Researcher: The target is a DUF934 domain-containing protein from Gammaproteobacteria, and the binder is a nanobody.

Target sequence: MQRIIKDRQVVDDRWHLLPKDATLESVPNSDDVIIPLALWLEHGPALRGRDGGLGVWLDADEEPESIAGDLDRFQVVAVNFPAFTDGRGFSSARLLRERYGYKGGIRA

Starting nanobody, numbered straight along the chain as the target is: DVQLQASGGGSVQAGGSLRLSCVASQNISRFNLLGWYRQVPGSQRERVALIDRRSTIYAGSVEGRFTISRDNAKNSIYLQMNNLKPEDSAVYYCRAISNGDYWGQGTQVTVSS

This is the structural model for those sequences.
């Protein structure tokens, strides 16, 4: 599974990963999408009325606290794991579960 | 409360350069996202450039010509605009996003052919 957002890639049969520079116009209304944090910060309210599932992905330097107040909006949070098991992505997944009580899907 | 003060706009001939500055009233390291947007009358504000701690995002129309940067010591972000075109004429606004969403007052850029 590729986590780099330079390419539009399907994460699995259901979820479409949007690139880091995605704009609101590029978000399909009914597809299940995982959007970059920047897009959520810019346009979160406009995304609340969509029919499709919504996830967000965090880059290596993005902190889970940035979305802590909005976690109920996301069915999936994708985190960037480095090649080693002790990377920032692993720490972000732990923070989501333990500090922020996130109960949705976490993808690596 | 966060206040953002934008400056550096002006008039320039096509092909020229300008450097916009935005000074924040708080330490800019606290924001998740900082950036520049622009607006022409009758249109919505559009993304020009965004910066976080490590990476930048540019609108396709300005990539290669504009450079966003930050200086945490001066609580400032900048937009270096090179090879300006008449279609770059707009009011430019800086923005800072964290728990809140803050905008500067804008600075006018006018590029004449």
């Amino acid at each position: 599974m590729q986590r780099i957002i330079k390419d539009r890639q399907v994460v699995d049969d259901r979820w479409h990963l949007l690139p880091k520079d995605a704009t609101l116009e590029s978000v399909p209304n009914s597809d299940d999408v995982i959007i970059p944090l920047a897009l959520w910060l810019e346009h979160g309210p406009a995304l609340r009325g969509r029919d499709g599932g919504l996830g967000v992905w965090l880059d290596a330097d993005e902190e889970p606290e940035s979305i802590a107040g909005d976690l109920d909006r996301f069915q999936v949070v994708a985190v960037n794991f480095p090649a080693f098991t002790d990377g920032r992505g692993f720490s972000s997944a732990r923070l989501l579960r333990e500090r922020y009580g996130y109960k949705g899907g976490i993808r690596a | 409360d966060v206040q953002l003060q934008a400056s550096g706009g002006g008039s320039v001939q096509a092909g020229g350069s300008l450097r916009l500055s935005c000074v924040a009233s708080q330490n800019i390291s606290r924001f998740n996202l900082l950036g520049w947007y622009r607006q022409v009358p009758g249109s919505q504000r559009e993304r020009v450039a965004l910066i976080d701690r490590r990476s930048t995002i540019y609108a396709g129309s300005v990539e290669g010509r504009f450079t966003i940067s930050r200086d945490n010591a001066k609580n400032s972000i900048y937009l270096q605009m090179n090879n300006l075109k008449p279609e770059d004429s707009a009011v430019y606004y800086c923005r800072a996003i964290s728990n809140g969403d803050y905008w500067g007052q804008g600075t006018q850029v006018t590029v004449s052919s």

Nothing here has been made or tested in a laboratory; the structures and the binding effects are all computed predictions. The first variant pairs L33→W in CDR1 with S55→G in CDR2. How does it fare?

Modeller: It is a poorer predicted binder than the start, so the start remains the best design so far. There, the binder's L33 packs against the target's A38 and L41, while S55 hydrogen-bonds to the target's K20. Glycine has no side chain to make that bond, and tryptophan is much bulkier than leucine, so either substitution may hurt. The variant's own pose is too uncertain to show its new contacts.

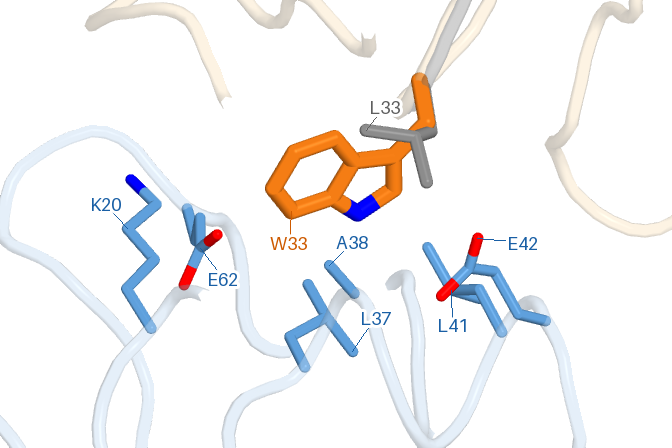
L33→W, with the old side chain in gray, the new one in orange and target residues K20, L37, A38, L41, E42 and E62 in blue; the variant is laid onto the earlier design's pose. Each close-up shows one of several predicted models, with close polar atoms joined by dashes; the text goes by what most predictions agree on, which may be fewer bonds.

Researcher: From the start again, what do N32→E in CDR1 and L50→R with D52→E in CDR2 do together?

Modeller: Predicted binding is weaker, and the start stays in place. Originally N32 hydrogen-bonds to the target's S66, L50 only grazes A38 and E42, and D52 forms a salt bridge with K20 while lying close to the like-charged D61 and E62. Glutamate at 52 keeps the negative charge, so that repulsion probably persists. No reliable pose emerges, and the three effects can't be separated.

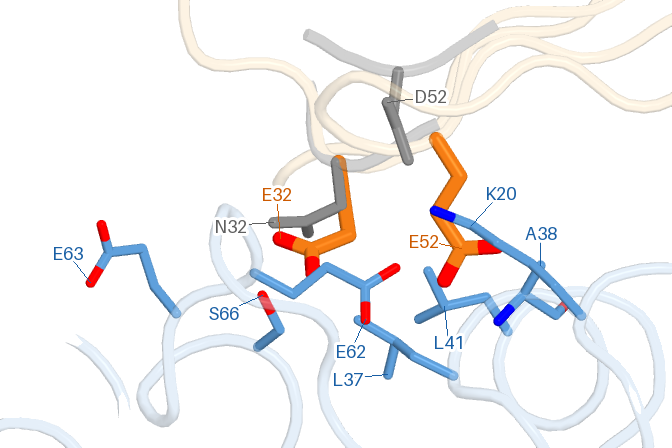
N32→E and D52→E, laid onto the earlier design's pose, with target residues K20, L37, A38, L41, E62, E63 and S66.

Researcher: Next, N32→T and L33→Q in CDR1, plus R95→P in CDR3?

Modeller: This one too is a poorer predicted binder than the start, which is kept. N32 gives up its place beside S66, L33 its packing on A38 and L41, and R95 a slight touch on L41 and E42. Glutamine is polar where leucine is greasy, a plausible handicap against A38 and L41. The replacement contacts can't be read with confidence.

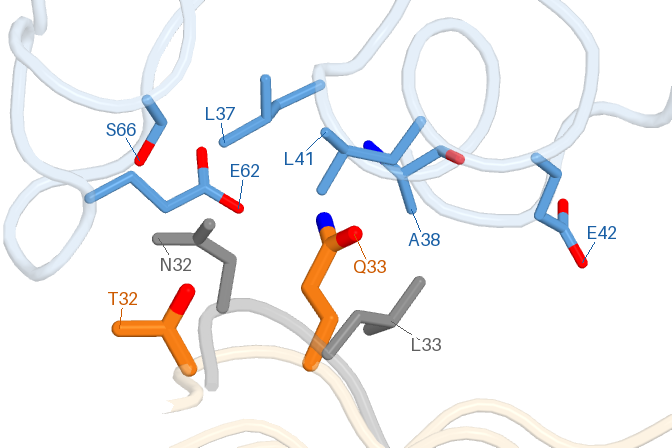
N32→T and L33→Q, laid onto the earlier design's pose, with target residues L37, A38, L41, E42, E62 and S66.

Researcher: What if L33→W comes with R54→S in CDR2 instead?

Modeller: The pair is predicted to bind less well than the start, so neither substitution is carried forward. R54 packs on the target's D61 and also bonds to it through its own backbone. Serine is shorter and uncharged, so it probably offers D61 less, while tryptophan again brings extra bulk to position 33. The model is unsure how this variant sits, and the pair can't be untangled.

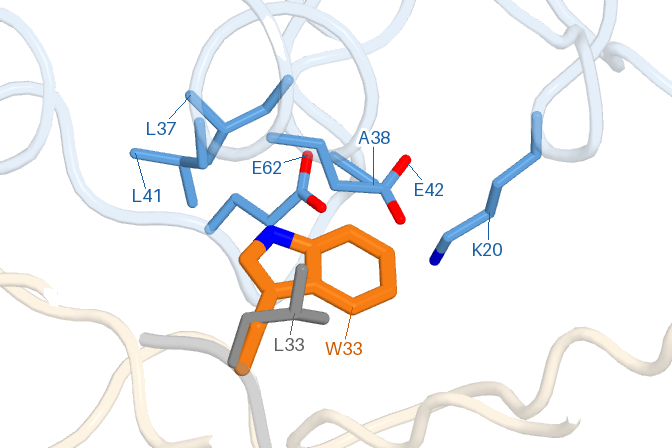
L33→W, laid onto the earlier design's pose, with target residues K20, L37, A38, L41, E42 and E62.

Researcher: Now N32→V, D52→N in CDR2 and I97→V in CDR3, on the same starting design?

Modeller: Weaker predicted binding again, and the start holds. Valine can't replace N32's side-chain hydrogen bond to S66. Asparagine removes the charge at 52, and with it both the attraction to K20 and the repulsion from D61 and E62. I97 packs on L41, and valine is a slightly smaller version of it. With the new pose unclear, the contacts don't say which change matters.

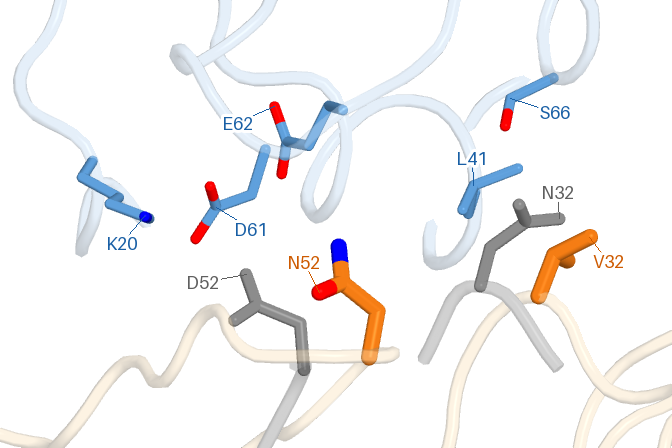
N32→V and D52→N, with target residues K20, L41, D61, E62 and S66.

Researcher: And L33→H in CDR1 with R53→Y in CDR2?

Modeller: That variant is a poorer predicted binder, so the start is retained. Histidine is more polar than the leucine that packs on A38 and L41, which may suit those greasy neighbours less. R53 makes only a passing contact with D61, and tyrosine gives up its positive charge. Again the prediction offers no dependable view of the new side chains.

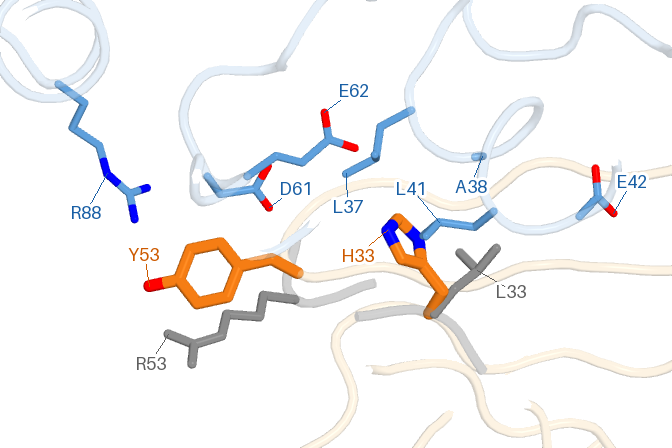
L33→H and R53→Y, laid onto the earlier design's pose, with target residues L37, A38, L41, E42, D61, E62 and R88.

Researcher: Suppose position 33 stays greasy: L33→I, together with L50→R and I97→T?

Modeller: Predicted binding is still weaker than the start's. Isoleucine is as greasy as leucine but shaped differently, and threonine is more polar than the isoleucine that rests on L41. Arginine, meanwhile, puts a charge at position 50, beside A38 and E42. Any of these could be at fault; the uncertain pose doesn't narrow it down, and the start goes on unchanged.

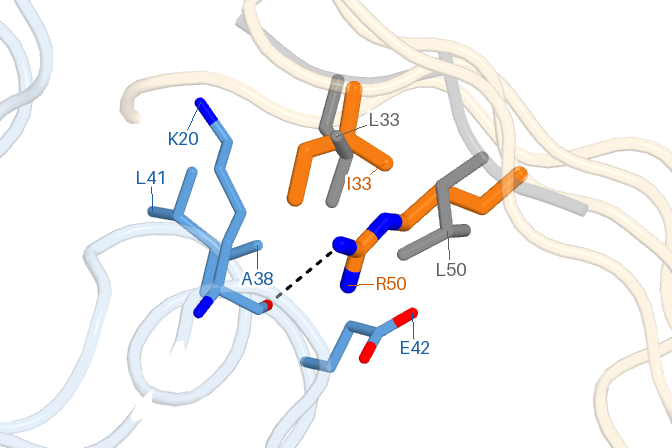
L33→I and L50→R, with target residues K20, A38, L41 and E42.

Researcher: Now a single substitution in CDR2, D52→I?

Modeller: It is a better predicted binder than the start, and it becomes the best design so far. D52 had a salt bridge with K20 but sat near the acidic D61 and E62. I52 instead packs on the target's L37, A38 and L41. The likely reason is that a greasy side chain suits this patch better than a negative charge does. Around it, N32 trades its bond to S66 for packing on L41, S55 now bonds to E62, and R53 forms a salt bridge with E65. L33 loses A38, and R54 its backbone bond to D61.

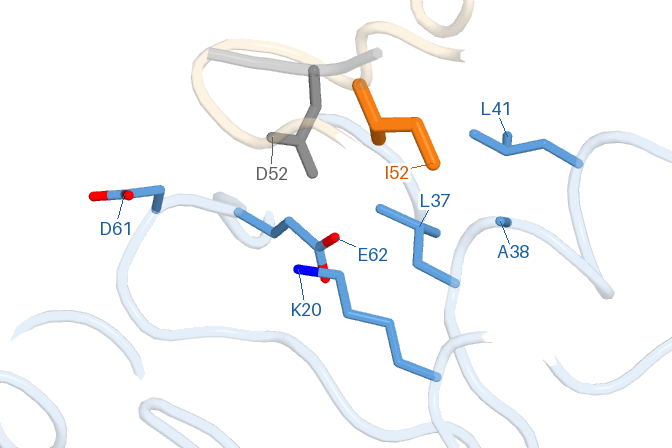
D52→I, with target residues K20, L37, A38, L41, D61 and E62.

Researcher: With I52 in place, what does L50→R do by itself?

Modeller: It makes a far poorer predicted binder, so L50 stays. This is striking, because L50 barely meets A38 and E42, and arginine's charge is opposite to that of E42. Perhaps a long, charged side chain simply doesn't fit here. The pose is too doubtful to confirm that, but the loss belongs to this one substitution.

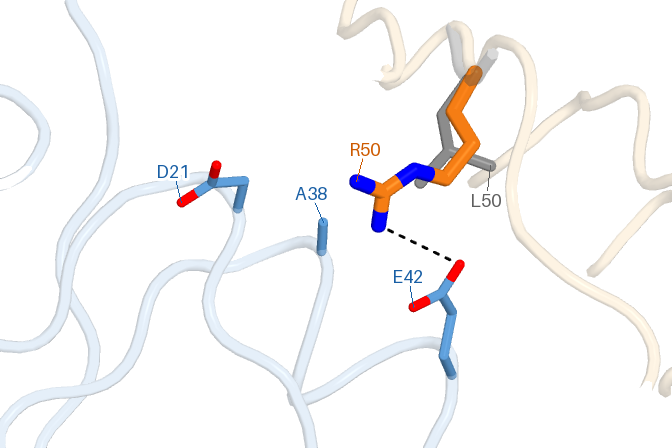
L50→R, with target residues D21, A38 and E42.

Researcher: Then R30→Y in CDR1 with I57→M in CDR2?

Modeller: Predicted binding is about unchanged, so the I52 design remains the one to build on. Y30 loses the salt bridge R30 makes with the target's E65 and finds no steady partner. M57 stays packed on K20 and reaches D21 as well, and S55 now packs on D61. The loss and the gains may roughly cancel.

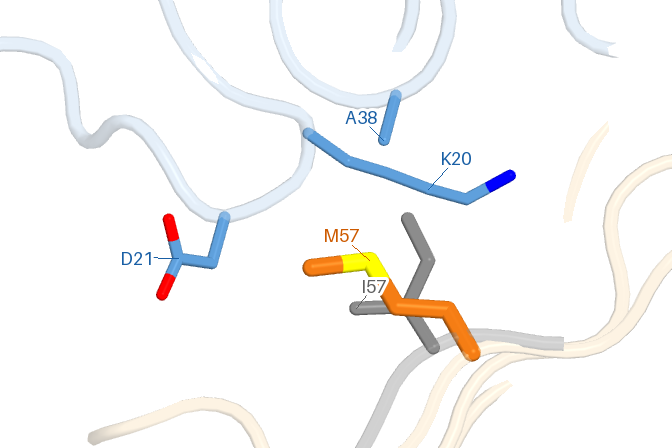
I57→M, with target residues K20, D21 and A38.

Researcher: What about N32→R alone?

Modeller: No real difference in predicted binding, and it isn't carried forward. R32 keeps N32's packing on L41, and its side chain adds a hydrogen bond to the backbone of S66 and a salt bridge with D70. Y37, in the framework, also packs on E42. On contacts alone one might expect a gain; they don't explain why none appears.

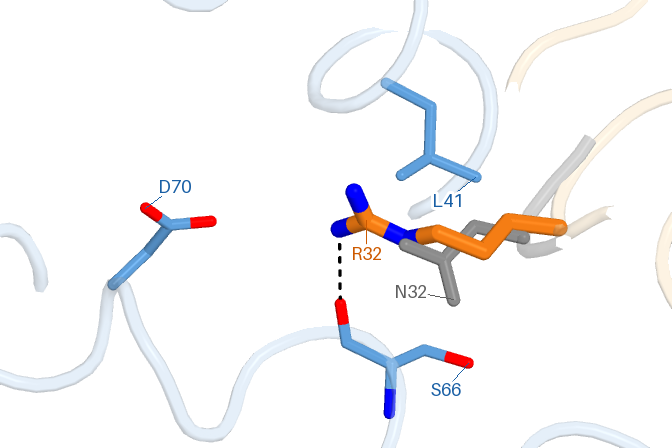
N32→R, with target residues L41, S66 and D70.

Researcher: And L34→M in CDR1 together with I57→V in CDR2?

Modeller: Predicted binding is stronger, and this variant is the new best design so far. Position 34 has no steady contact with the target before or after. V57 keeps I57's packing on K20 and extends it to D21. Elsewhere, R53 forms a salt bridge with E63, and S55 hydrogen-bonds to K20. These extra contacts fit the improvement, but the two substitutions were never separated.

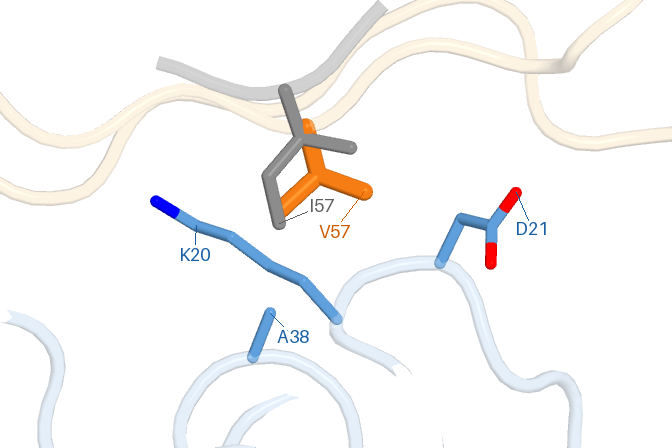
I57→V, with target residues K20, D21 and A38.

Researcher: On that design, how do L33→I, L50→H and I52→V fare?

Modeller: Much worse: the trio is a far poorer predicted binder and is dropped. L33 packs on L41 and E42 here, and I52 on L37, A38 and L41. Valine is smaller than isoleucine, so it may fill that patch less fully, while histidine is more polar than the leucine at 50. No trustworthy pose shows how the blame is shared.

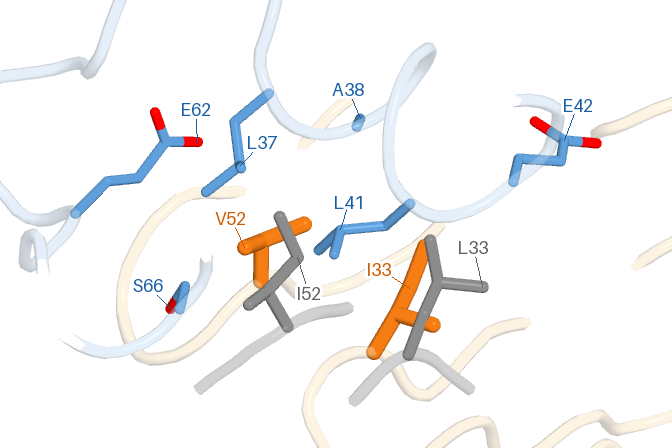
L33→I and I52→V, with target residues L37, A38, L41, E42, E62 and S66.

Researcher: Position 50 once more, alone: L50→K?

Modeller: Predicted binding is far weaker, and L50 is kept. Lysine, like arginine, is long and positively charged, and neither is tolerated in place of a leucine that only brushes A38 and E42. The nearby negative charge of E42 evidently doesn't compensate in the predictions. A poor fit for a charged chain is the likeliest reading, though the new pose is unclear.

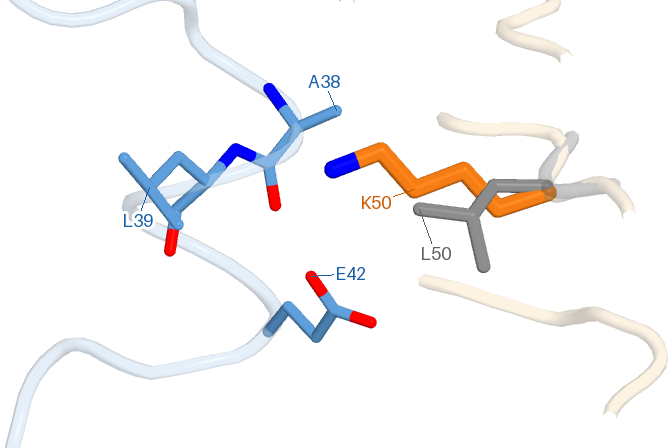
L50→K, laid onto the earlier design's pose, with target residues A38, L39 and E42.

Researcher: What of three neighbours in CDR2: R54→K, T56→D and V57→L?

Modeller: Together they give a poorer predicted binder, so none is adopted. K54 packs on D61, which R54 only skims, and L57 holds the same K20 and D21 as V57. D56, however, loses T56's light touch on K20. Nearby, I52 lets go of L41 and S55 stops packing on E62. Those losses fit the weaker result, but can't be pinned on one substitution.

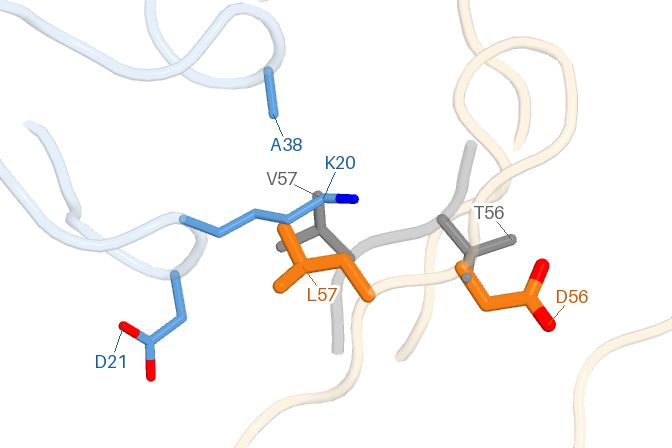
T56→D and V57→L, with target residues K20, D21 and A38.

Researcher: And L33→R, L50→R and T56→N?

Modeller: This variant is predicted to bind far less well, and the best design so far stands. L33→R puts a charge where leucine packs on L41 and E42, and L50→R is a change already costly by itself on an earlier design. T56 touches K20 only lightly. The arginine at 50 probably accounts for much of the loss; the others' shares are unknown, as is the pose.

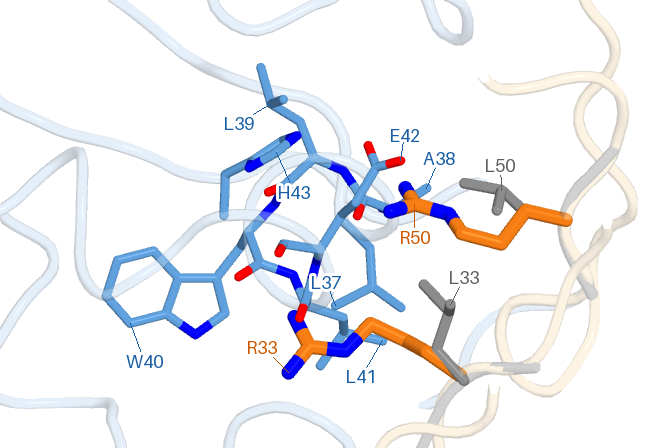
L33→R and L50→R, laid onto the earlier design's pose, with target residues L37, A38, L39, W40, L41, E42 and H43.

Researcher: Now N32→K, I52→Y and R53→G?

Modeller: This is a better predicted binder and replaces the best design so far. Y52 keeps I52's packing on L37, A38 and L41, and adds both packing on and a hydrogen bond to E62. Tyrosine is greasy and polar at once, which may suit a patch with an acid at its edge. K32 touches L41 only lightly, G53 loses R53's salt bridge with E63, and S55 loses its bond to K20, while I97 gains packing on E42. The gain belongs to the set, not provably to Y52.

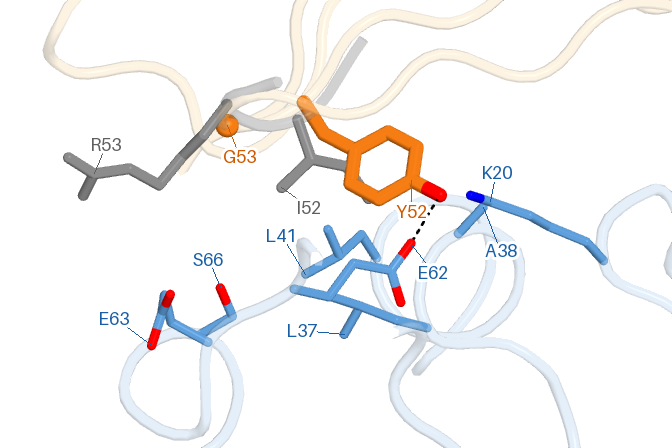
I52→Y and R53→G, with target residues K20, L37, A38, L41, E62, E63 and S66.

Researcher: Which design finishes as the overall best?

Modeller: That last variant does. It carries N32→K, L34→M, D52→Y, R53→G and I57→V relative to the start, and is a far better predicted binder, with moderate confidence in its interface.

Final design: DVQLQASGGGSVQAGGSLRLSCVASQNISRFKLMGWYRQVPGSQRERVALIYGRSTVYAGSVEGRFTISRDNAKNSIYLQMNNLKPEDSAVYYCRAISNGDYWGQGTQVTVSS

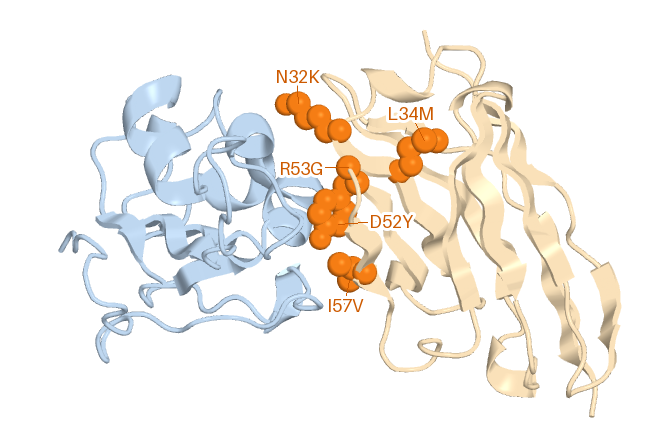
The whole final complex, with the target in pale blue, the binder in pale orange and the side chains that differ from the start as orange spheres.

Researcher: So what does this target want from a binder?

Modeller: The predictions favor a greasy centre with polar and charged groups around it. Position 52 faces the target's L37, A38 and L41. Isoleucine beats aspartate there in a clean comparison, and tyrosine, which also reaches E62, arrives in a set that improves further. A negative charge near D61 and E62 is best avoided.

Position 50 should stay leucine: arginine and lysine are each very costly alone, however slight its contacts look. Leucine also looks best at 33, against L41 and E42. Tryptophan, glutamine, histidine, isoleucine and arginine all appear in poorer variants, though always with other changes. At 57, a compact greasy side chain such as valine suits K20 and D21, again with its own share unproven.

Around the edge, Y37, R47 and R95 all engage E42, and R47's side chain also bonds to the backbone of D21 and A22. S55 bonds to D61 and E62, so a small polar side chain seems useful there. Position 32 is more forgiving: arginine changes little, and lysine sits in the final design. Finally, extra contacts don't guarantee a gain, as arginine at 32 shows.